# Side-chain swaps in a minibinder against a SnoaL-like domain-containing protein

The target is a SnoaL-like domain-containing protein from Sphingomonadaceae.

Target sequence: MTNPAARRAHLRTLFSTLIEAYGNKDFDTFARYVHAEAEFDWPYLPIPDFPDRMVGRDAFIATSRAGMEDCDGYHHTVDRFYDMADPDTMLVEYHSGTVLRSSGKRYANKYLGILRFEGDLVVYWREYVNPLPIIEAFGLGFQNEALAEQRT

Starting binder sequence: METKEEKKERIKKVLRAMQDFFGKKFLEALLKAAQIHLKALKKKGVSSDDPESQMSELLIESIKEVLAE

Predicted complex (target, then binder):
């Protein structure tokens, strides 16, 4: 067992590698650091009635590959890590940006991730997204009329 | 009380917005991903009666219907 600071440093290098690979559609490299049964969730995904969690590395990769088909990648960049008391738990800020090939439309977002590792593998990944870019992209404001009225 | 069909129409409205923004190929890819996710739930032993399984099936039906429009 390494000391906590060395463990955090190792995992931060590992995460920086996997998130860059993911954002550039290098899912083979990404898969190297994700447990086959990893759990993902998005607690505040602003898409009512849509599933907000996913189980399984291969399902996550298939979904991601499909969602990136119309772009060269999301080009993720790590912004900041935070020390957690448990060095196997990671709190990280990162962001992304892309341009869709078919329409030329831009999408960018910022994230707060909470991850847990076992060995060198992600086993849990909670991602808090900025909901506004998603709401604007999909025209979802009318699904939340009370919030829209409060903005007057 | 909202029926299954009423909920499907709300989901389809969102899917049409996604199609308008990302294109039809995105919905085709989302369909494949939703099908893979449902298979993963079944492999892990999640019941077909489980709310997550039922939502996944409704999503798959909804995507197929929007694509057929």
């Amino acid at each position: 067992m390494t000391n906590p600071a060395a463990r955090r440093a190792h995992l931060r290098t590992l995460f920086s590698t996997l998130i860059e690979a993911y954002g550039n559609k290098d899912f083979d490299t990404f898969a190297r650091y994700v447990h086959a049964e990893a759990e993902f969730d998005w607690p505040y995904l602003p898409i009512p009635d849509f599933p907000d969690r996913m189980v399984g590395r291969d399902a996550f990769i298939a979904t991601s590959r499909a969602g990136m088909e119309d772009c060269d990648g999301y080009h993720h960049t790590v912004d900041r890590f935070y020390d957690m008391a448990d060095p196997d738990t990671m709190l990280v800020e990162y962001h992304s940006g892309t341009v869709l090939r078919s329409s030329g439309k831009r999408y960018a977002n910022k994230y707060l991730g909470i991850l847990r590792f076992e060995g060198d593998l992600v086993v849990y990944w909670r991602e808090y997204v900025n909901p506004l870019p998603i709401i604007e992209a999909f025209g979802l404001g009318f699904q939340n009329e009370a919030l829209a009225e409060q903005r007057t | 009380m909202e029926t299954k069909e009423e909920k499907k129409e709300r989901i389809k409205k969102v899917l049409r917005a996604m199609q308008d923004f990302f294109g039809k190929k995105f919905l085709e890819a989302l369909l494949k991903a939703a099908q893979i996710h449902l298979k993963a739930l079944k492999k892990k032993g999640v019941s077909s009666d489980d709310p997550e399984s039922q939502m996944s099936e409704l999503l798959i039906e909804s995507i197929k219907e929007v694509l057929a429009e």

All structures and binding outcomes described here are computed predictions, and none has been measured.

1. The first design carries M18V and F22V, predicted to be a neutral change from the starting binder, which serves as the template, or best design so far. In binder helix 1, M18 lies against target F50 and F138, and F22 also meets target F138. Valine keeps both sites hydrophobic while shortening them, but the variant cannot be placed reliably on the target, so its contacts are unknown. Neither swap is kept.

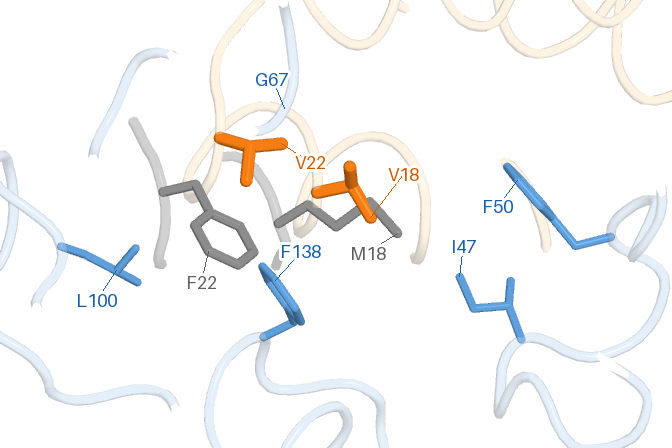
M18V and F22V near target I47, F50, G67, L100 and F138, with old side chains gray, new ones orange and target residues blue. Only one of the repeated predictions is pictured each time, with dashes for its possible hydrogen bonds; the text counts only contacts that most of the models share.

2. Carrying K7F and F22H, the design is predicted to bind more weakly than the template. Binder K7 rests against the acidic target D49, and F22 against target F138. The swaps remove a positive charge from one site and make the other more polar. Either could be costly, but no dependable pose emerges to show how, and both are dropped.

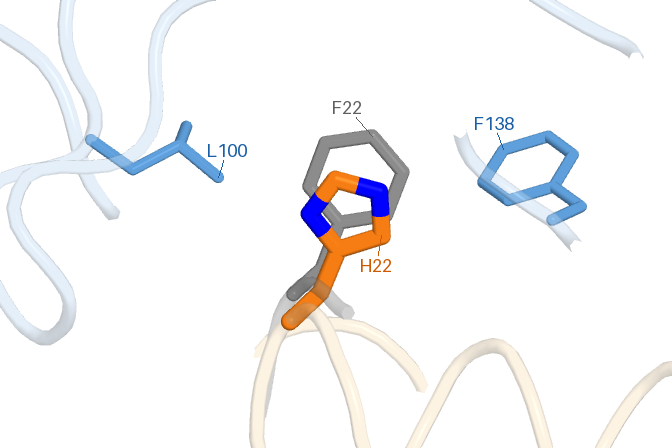
F22H, laid onto the earlier pose, with target L100 and F138.

3. A33R against the template: weaker predicted binding. Binder A33, in helix 2, only grazes target T63. A long, charged arginine may be hard to accommodate so close to the target helix, although the variant's position is too uncertain to confirm this. Alanine stays.

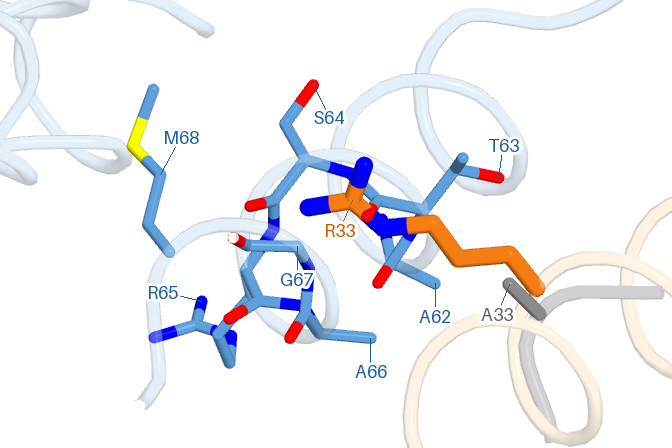
A33R, laid onto the earlier pose, beside target residues A62 to M68.

4. If S56N is introduced, the predicted result is a large improvement. Binder S56, in helix 3, has no lasting contact with the target, whereas asparagine just reaches target P51. Elsewhere, binder A29 gains target A62 and T63, and A33 gains target M54, while V14 loses target L140. The benefit may therefore owe more to a closer seating of helix 2 than to the asparagine's own light contact. This design becomes the template.

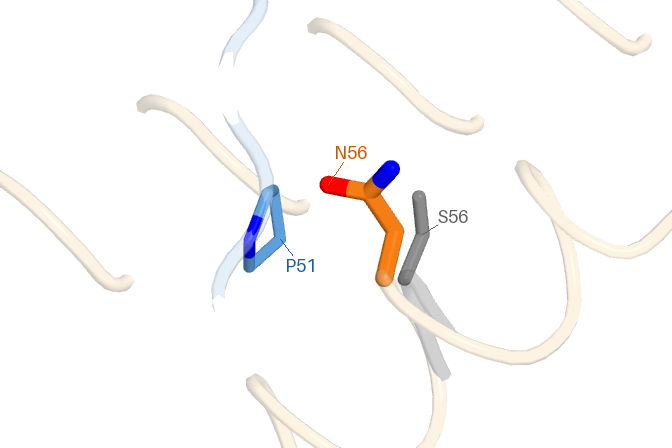
S56N and target P51, with the old binder laid onto the new pose.

5. The next design combines E6Q and H37T and is predicted to be a better binder. Binder position 6 makes no persistent contact before or after. In helix 2, H37 leans on target R53 and V55, and its replacement, threonine, hydrogen-bonds to the backbone of V55. Binder I11 also gains target D49. A small polar side chain pairing with a target strand is a plausible source of the gain, though neither swap is tested alone. Both enter the template.

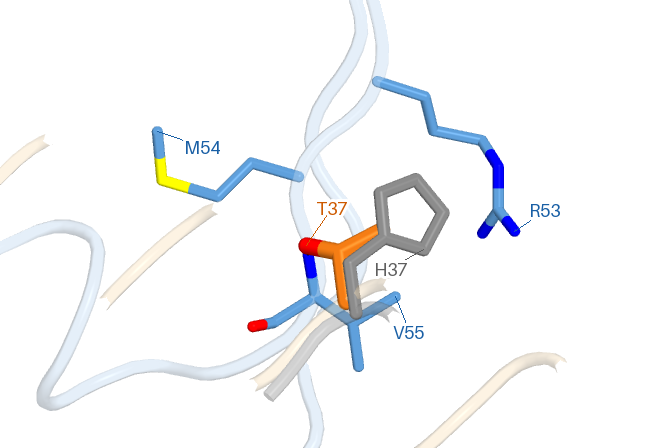
H37T beside target R53, M54 and V55.

6. With R10D, the binder is expected to be far weaker than the template. Binder R10 forms a salt bridge with target D49 and a hydrogen bond to the backbone of target P48. The variant has no trustworthy pose, but a short, negative aspartate would presumably give up these interactions and repel D49. Arginine is retained.

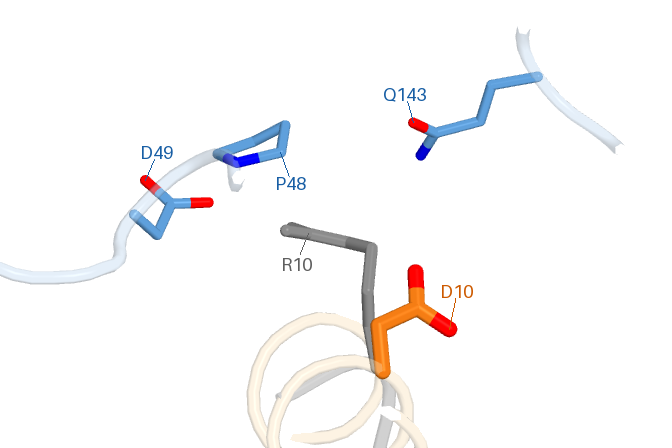
R10D, laid onto the earlier pose, with target P48, D49 and Q143.

7. Compared with the template, M55A gives stronger predicted binding. In binder helix 3, methionine touches target D49 and P51, while alanine touches only P51. The longer side chain appears dispensable in this setting, although the contacts do not explain why trimming it helps. A55 is carried forward.

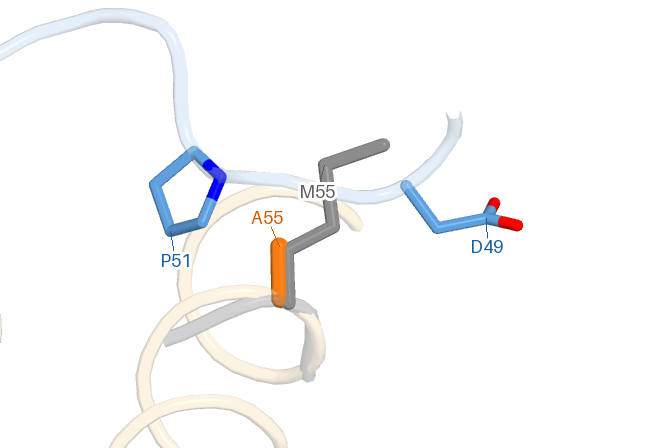
M55A with target D49 and P51.

8. Introducing I11K leads to a large predicted impairment. Binder I11 sits against target D49 and F50. Lysine trades this packing for a hydrogen bond to the D49 backbone. Binder K7 also loses target D49 and R10 loses its bond to target P48, although M18 gains target I47. A polar bond seems a poor substitute for hydrophobic cover beside the F50 ring, and the template keeps isoleucine.

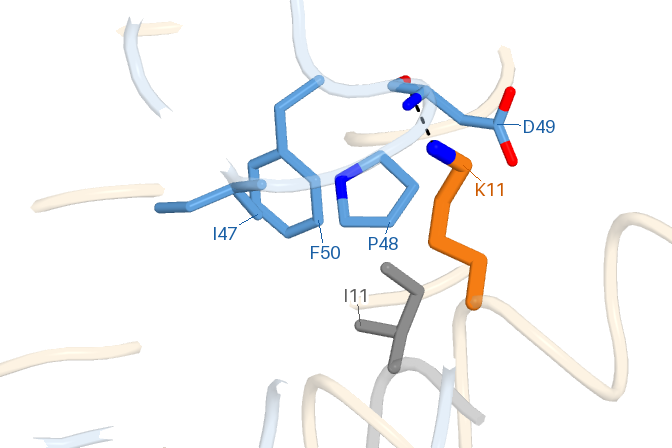
I11K beside target I47, P48, D49 and F50.

9. L15Q is modelled as a neutral change. Binder L15 presses against target F50, which glutamine merely brushes. Binder I11 loses F50 and R10 loses its bond to target P48, but K7 gains a salt bridge with target D49 and M18 reaches target I47. These changes may offset one another. The template is unchanged.

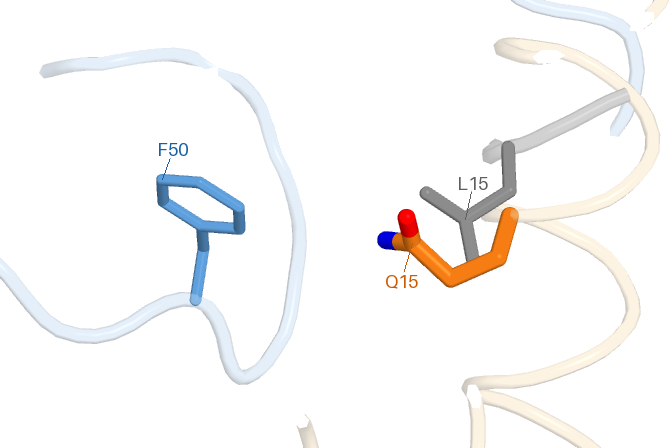
L15Q and target F50.

10. Carrying M18L and T37K, the design is predicted to bind far more weakly than the template. Binder M18 originally spans target F50 and F138, and T37 bonds to the backbone of target V55. The variant docks differently, with L18 against target Y44 and Y128 and K37 against target P46. The original arrangement is apparently no longer favored, but neither swap can be singled out. Both are discarded.

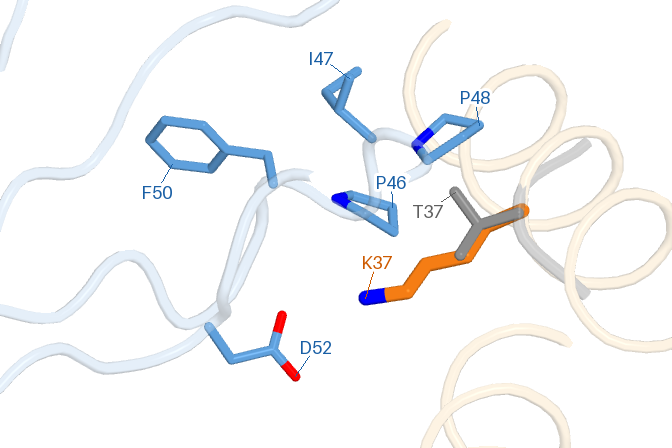
T37K with target P46, I47, P48, F50 and D52, the old binder laid onto the new pose.

11. F26H with A33M, against the template: much weaker predicted binding. Binder F26 covers target T63, A66 and G67, small residues that leave room for a flat ring, and A33 meets target M54. Histidine may be too polar for the first site, or methionine too large for the second, which would agree with A33R. Without a reliable pose the question stays open, and neither swap is adopted.

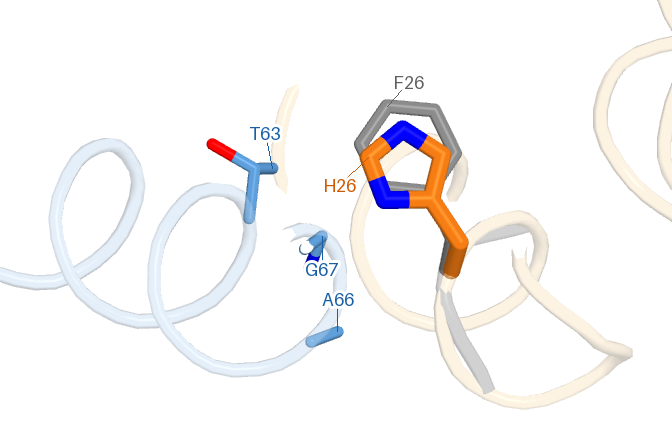
F26H, laid onto the earlier pose, with target T63, A66 and G67.

12. If L59I is introduced, binding is predicted to stay about the same. Leucine and isoleucine at this helix 3 position both lie against target F50 and P51, suggesting that the site is indifferent to where the hydrophobic side chain branches. The template keeps L59.

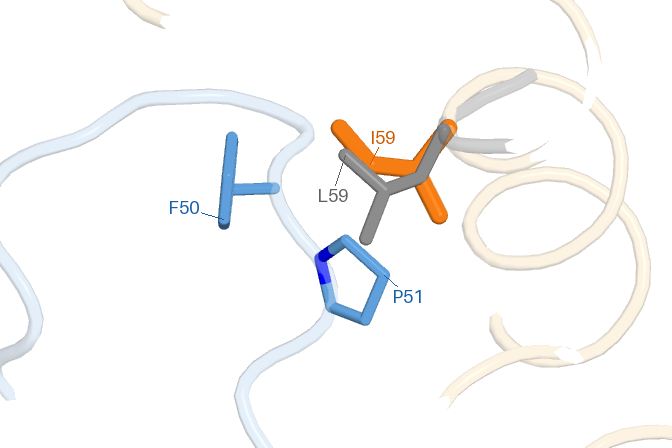
L59I with target F50 and P51.

13. T37F together with A40M yields what is predicted to be a much worse binder. In the template, binder T37 bonds to the backbone of target V55 and A40 nestles against the same residue. Neither replacement holds a steady contact. The binder shifts, with I11 losing target D49 and binder A55 losing target P51. This end of helix 2 may lie too near the strand to accept so much bulk, and the pair is dropped.

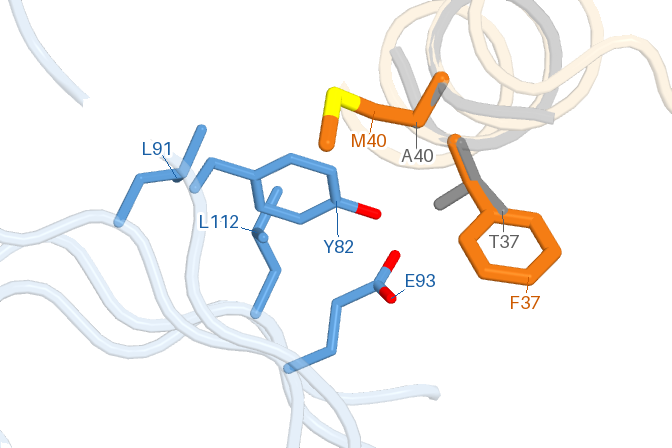
T37F and A40M with target Y82, L91, E93 and L112, the old binder laid onto the new pose.

14. With K7H, the design is expected to bind far less well than the template. Histidine still touches target D49, as lysine does, but is mostly uncharged, which may weaken the attraction to that acid. Binder R10 loses its bond to target P48, and V14 loses target I47 as M18 gains it. The P48 bond also disappears with the neutral L15Q, so its loss alone is an unlikely explanation. K7 stays.

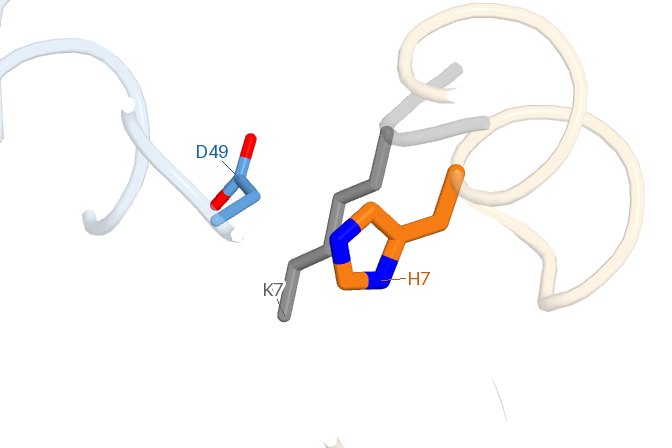
K7H and target D49.

15. Set against the template, E2H with A55F gives far weaker computed binding. Binder E2 lies near the like-charged target D49, whereas histidine makes no stable contact, a change that might be expected to help. Binder F55 meets target P51 as alanine does, and R10 again loses its bond to target P48. The ring may crowd the target loop, but the contacts do not settle the cause. Neither swap is kept.

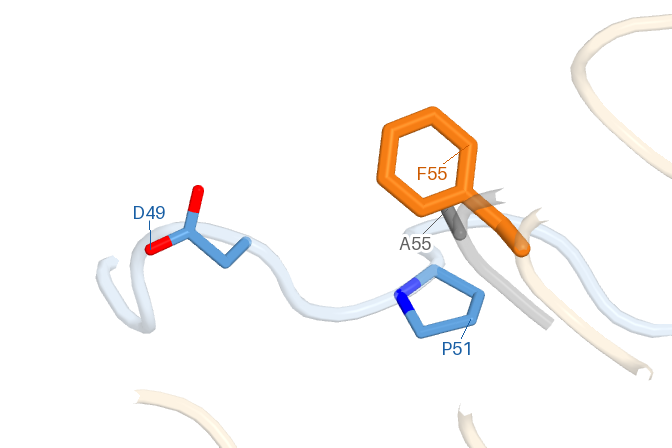
A55F with target D49 and P51.

16. Introducing A55M and L59A leaves predicted binding essentially unchanged. The restored binder M55 reaches target D49, F50 and P51, and A59 keeps leucine's contacts with F50 and P51. Binder K13 gains target F142, while M18 loses target F50. Since methionine fares worse than alanine when L59 is present, the two positions, a helical turn apart, may share a limited space. The template stands.

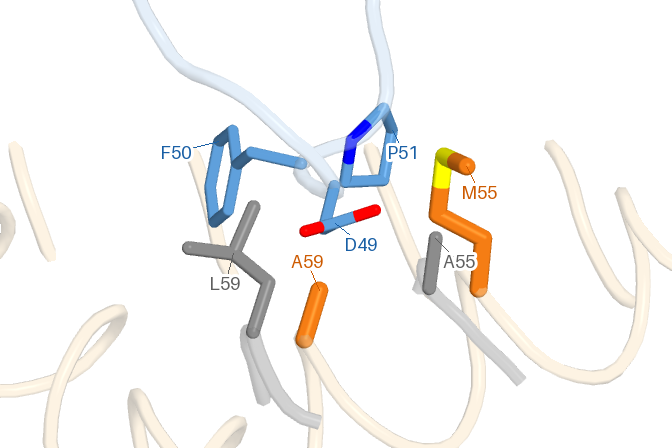
A55M and L59A with target D49, F50 and P51.

17. L15F is modelled as a much worse binder. Phenylalanine contacts target F50 as leucine does, but neighboring binder I11 loses both target D49 and F50. The larger ring plausibly pushes that part of helix 1 away from the loop, whereas the slimmer glutamine is tolerated. L15 is retained.

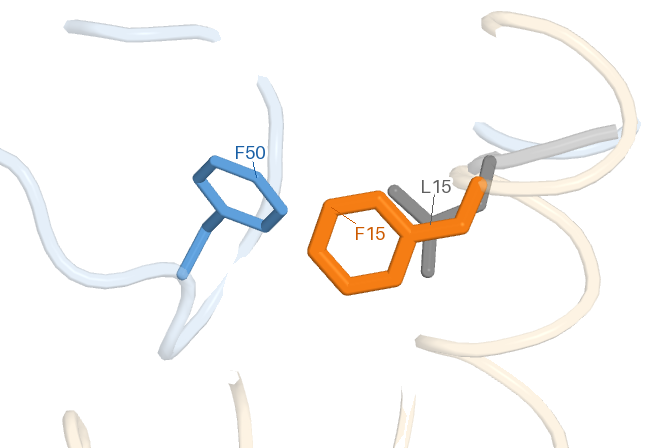
L15F and target F50.

18. Carrying K25Y, the design is predicted to bind about as well as the template. Binder K25 forms a salt bridge with target E69, while tyrosine only skims target A66. Elsewhere, binder K7 gains a salt bridge with target D49, R10 settles against target P48, and F21 reaches target Y107. These gains may compensate, or the E69 bridge may matter little. The swap is not carried forward.

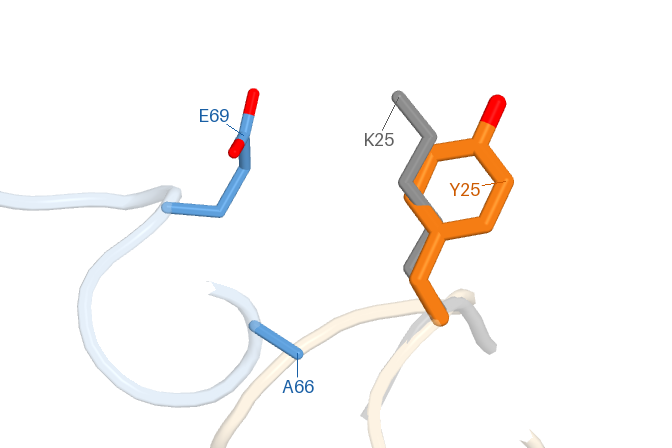
K25Y with target A66 and E69.

The best design overall is design 7, which carries E6Q, H37T, M55A and S56N. It is predicted to bind far better than the starting binder, and its interface is modelled with confidence.

Final binder sequence: METKEQKKERIKKVLRAMQDFFGKKFLEALLKAAQITLKALKKKGVSSDDPESQANELLIESIKEVLAE

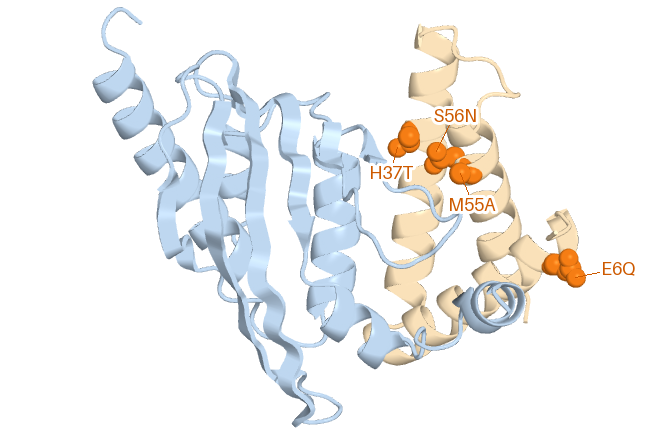
The final complex, with the target pale blue, the binder pale orange and the side chains that differ from the start as orange spheres.

The predictions favor a binder that surrounds the target loop from I47 to P51 with both charged and hydrophobic side chains. Target D49 is best met by the positive binder residues K7 and R10, and target F50 by an aliphatic I11, with leucine or glutamine tolerated at position 15. Against target P51, the favored combination is N56, the largest predicted gain, with a small A55 and leucine or isoleucine at 59.

Along the target strand at M54 and V55, the predictions favor small binder side chains: A33, A40 and a hydrogen-bonding T37, although the evidence for the last two comes from paired swaps. Binder M18, F21 and F22 around target F138, and F26 over target T63 to G67, complete the modelled hydrophobic surface, but none is tested alone. The changes to avoid are histidine at binder position 7, an acid at 10, lysine at 11, a bulky ring at 15 and arginine at 33. With less certainty, the same applies to large side chains at 37, 40 and 55.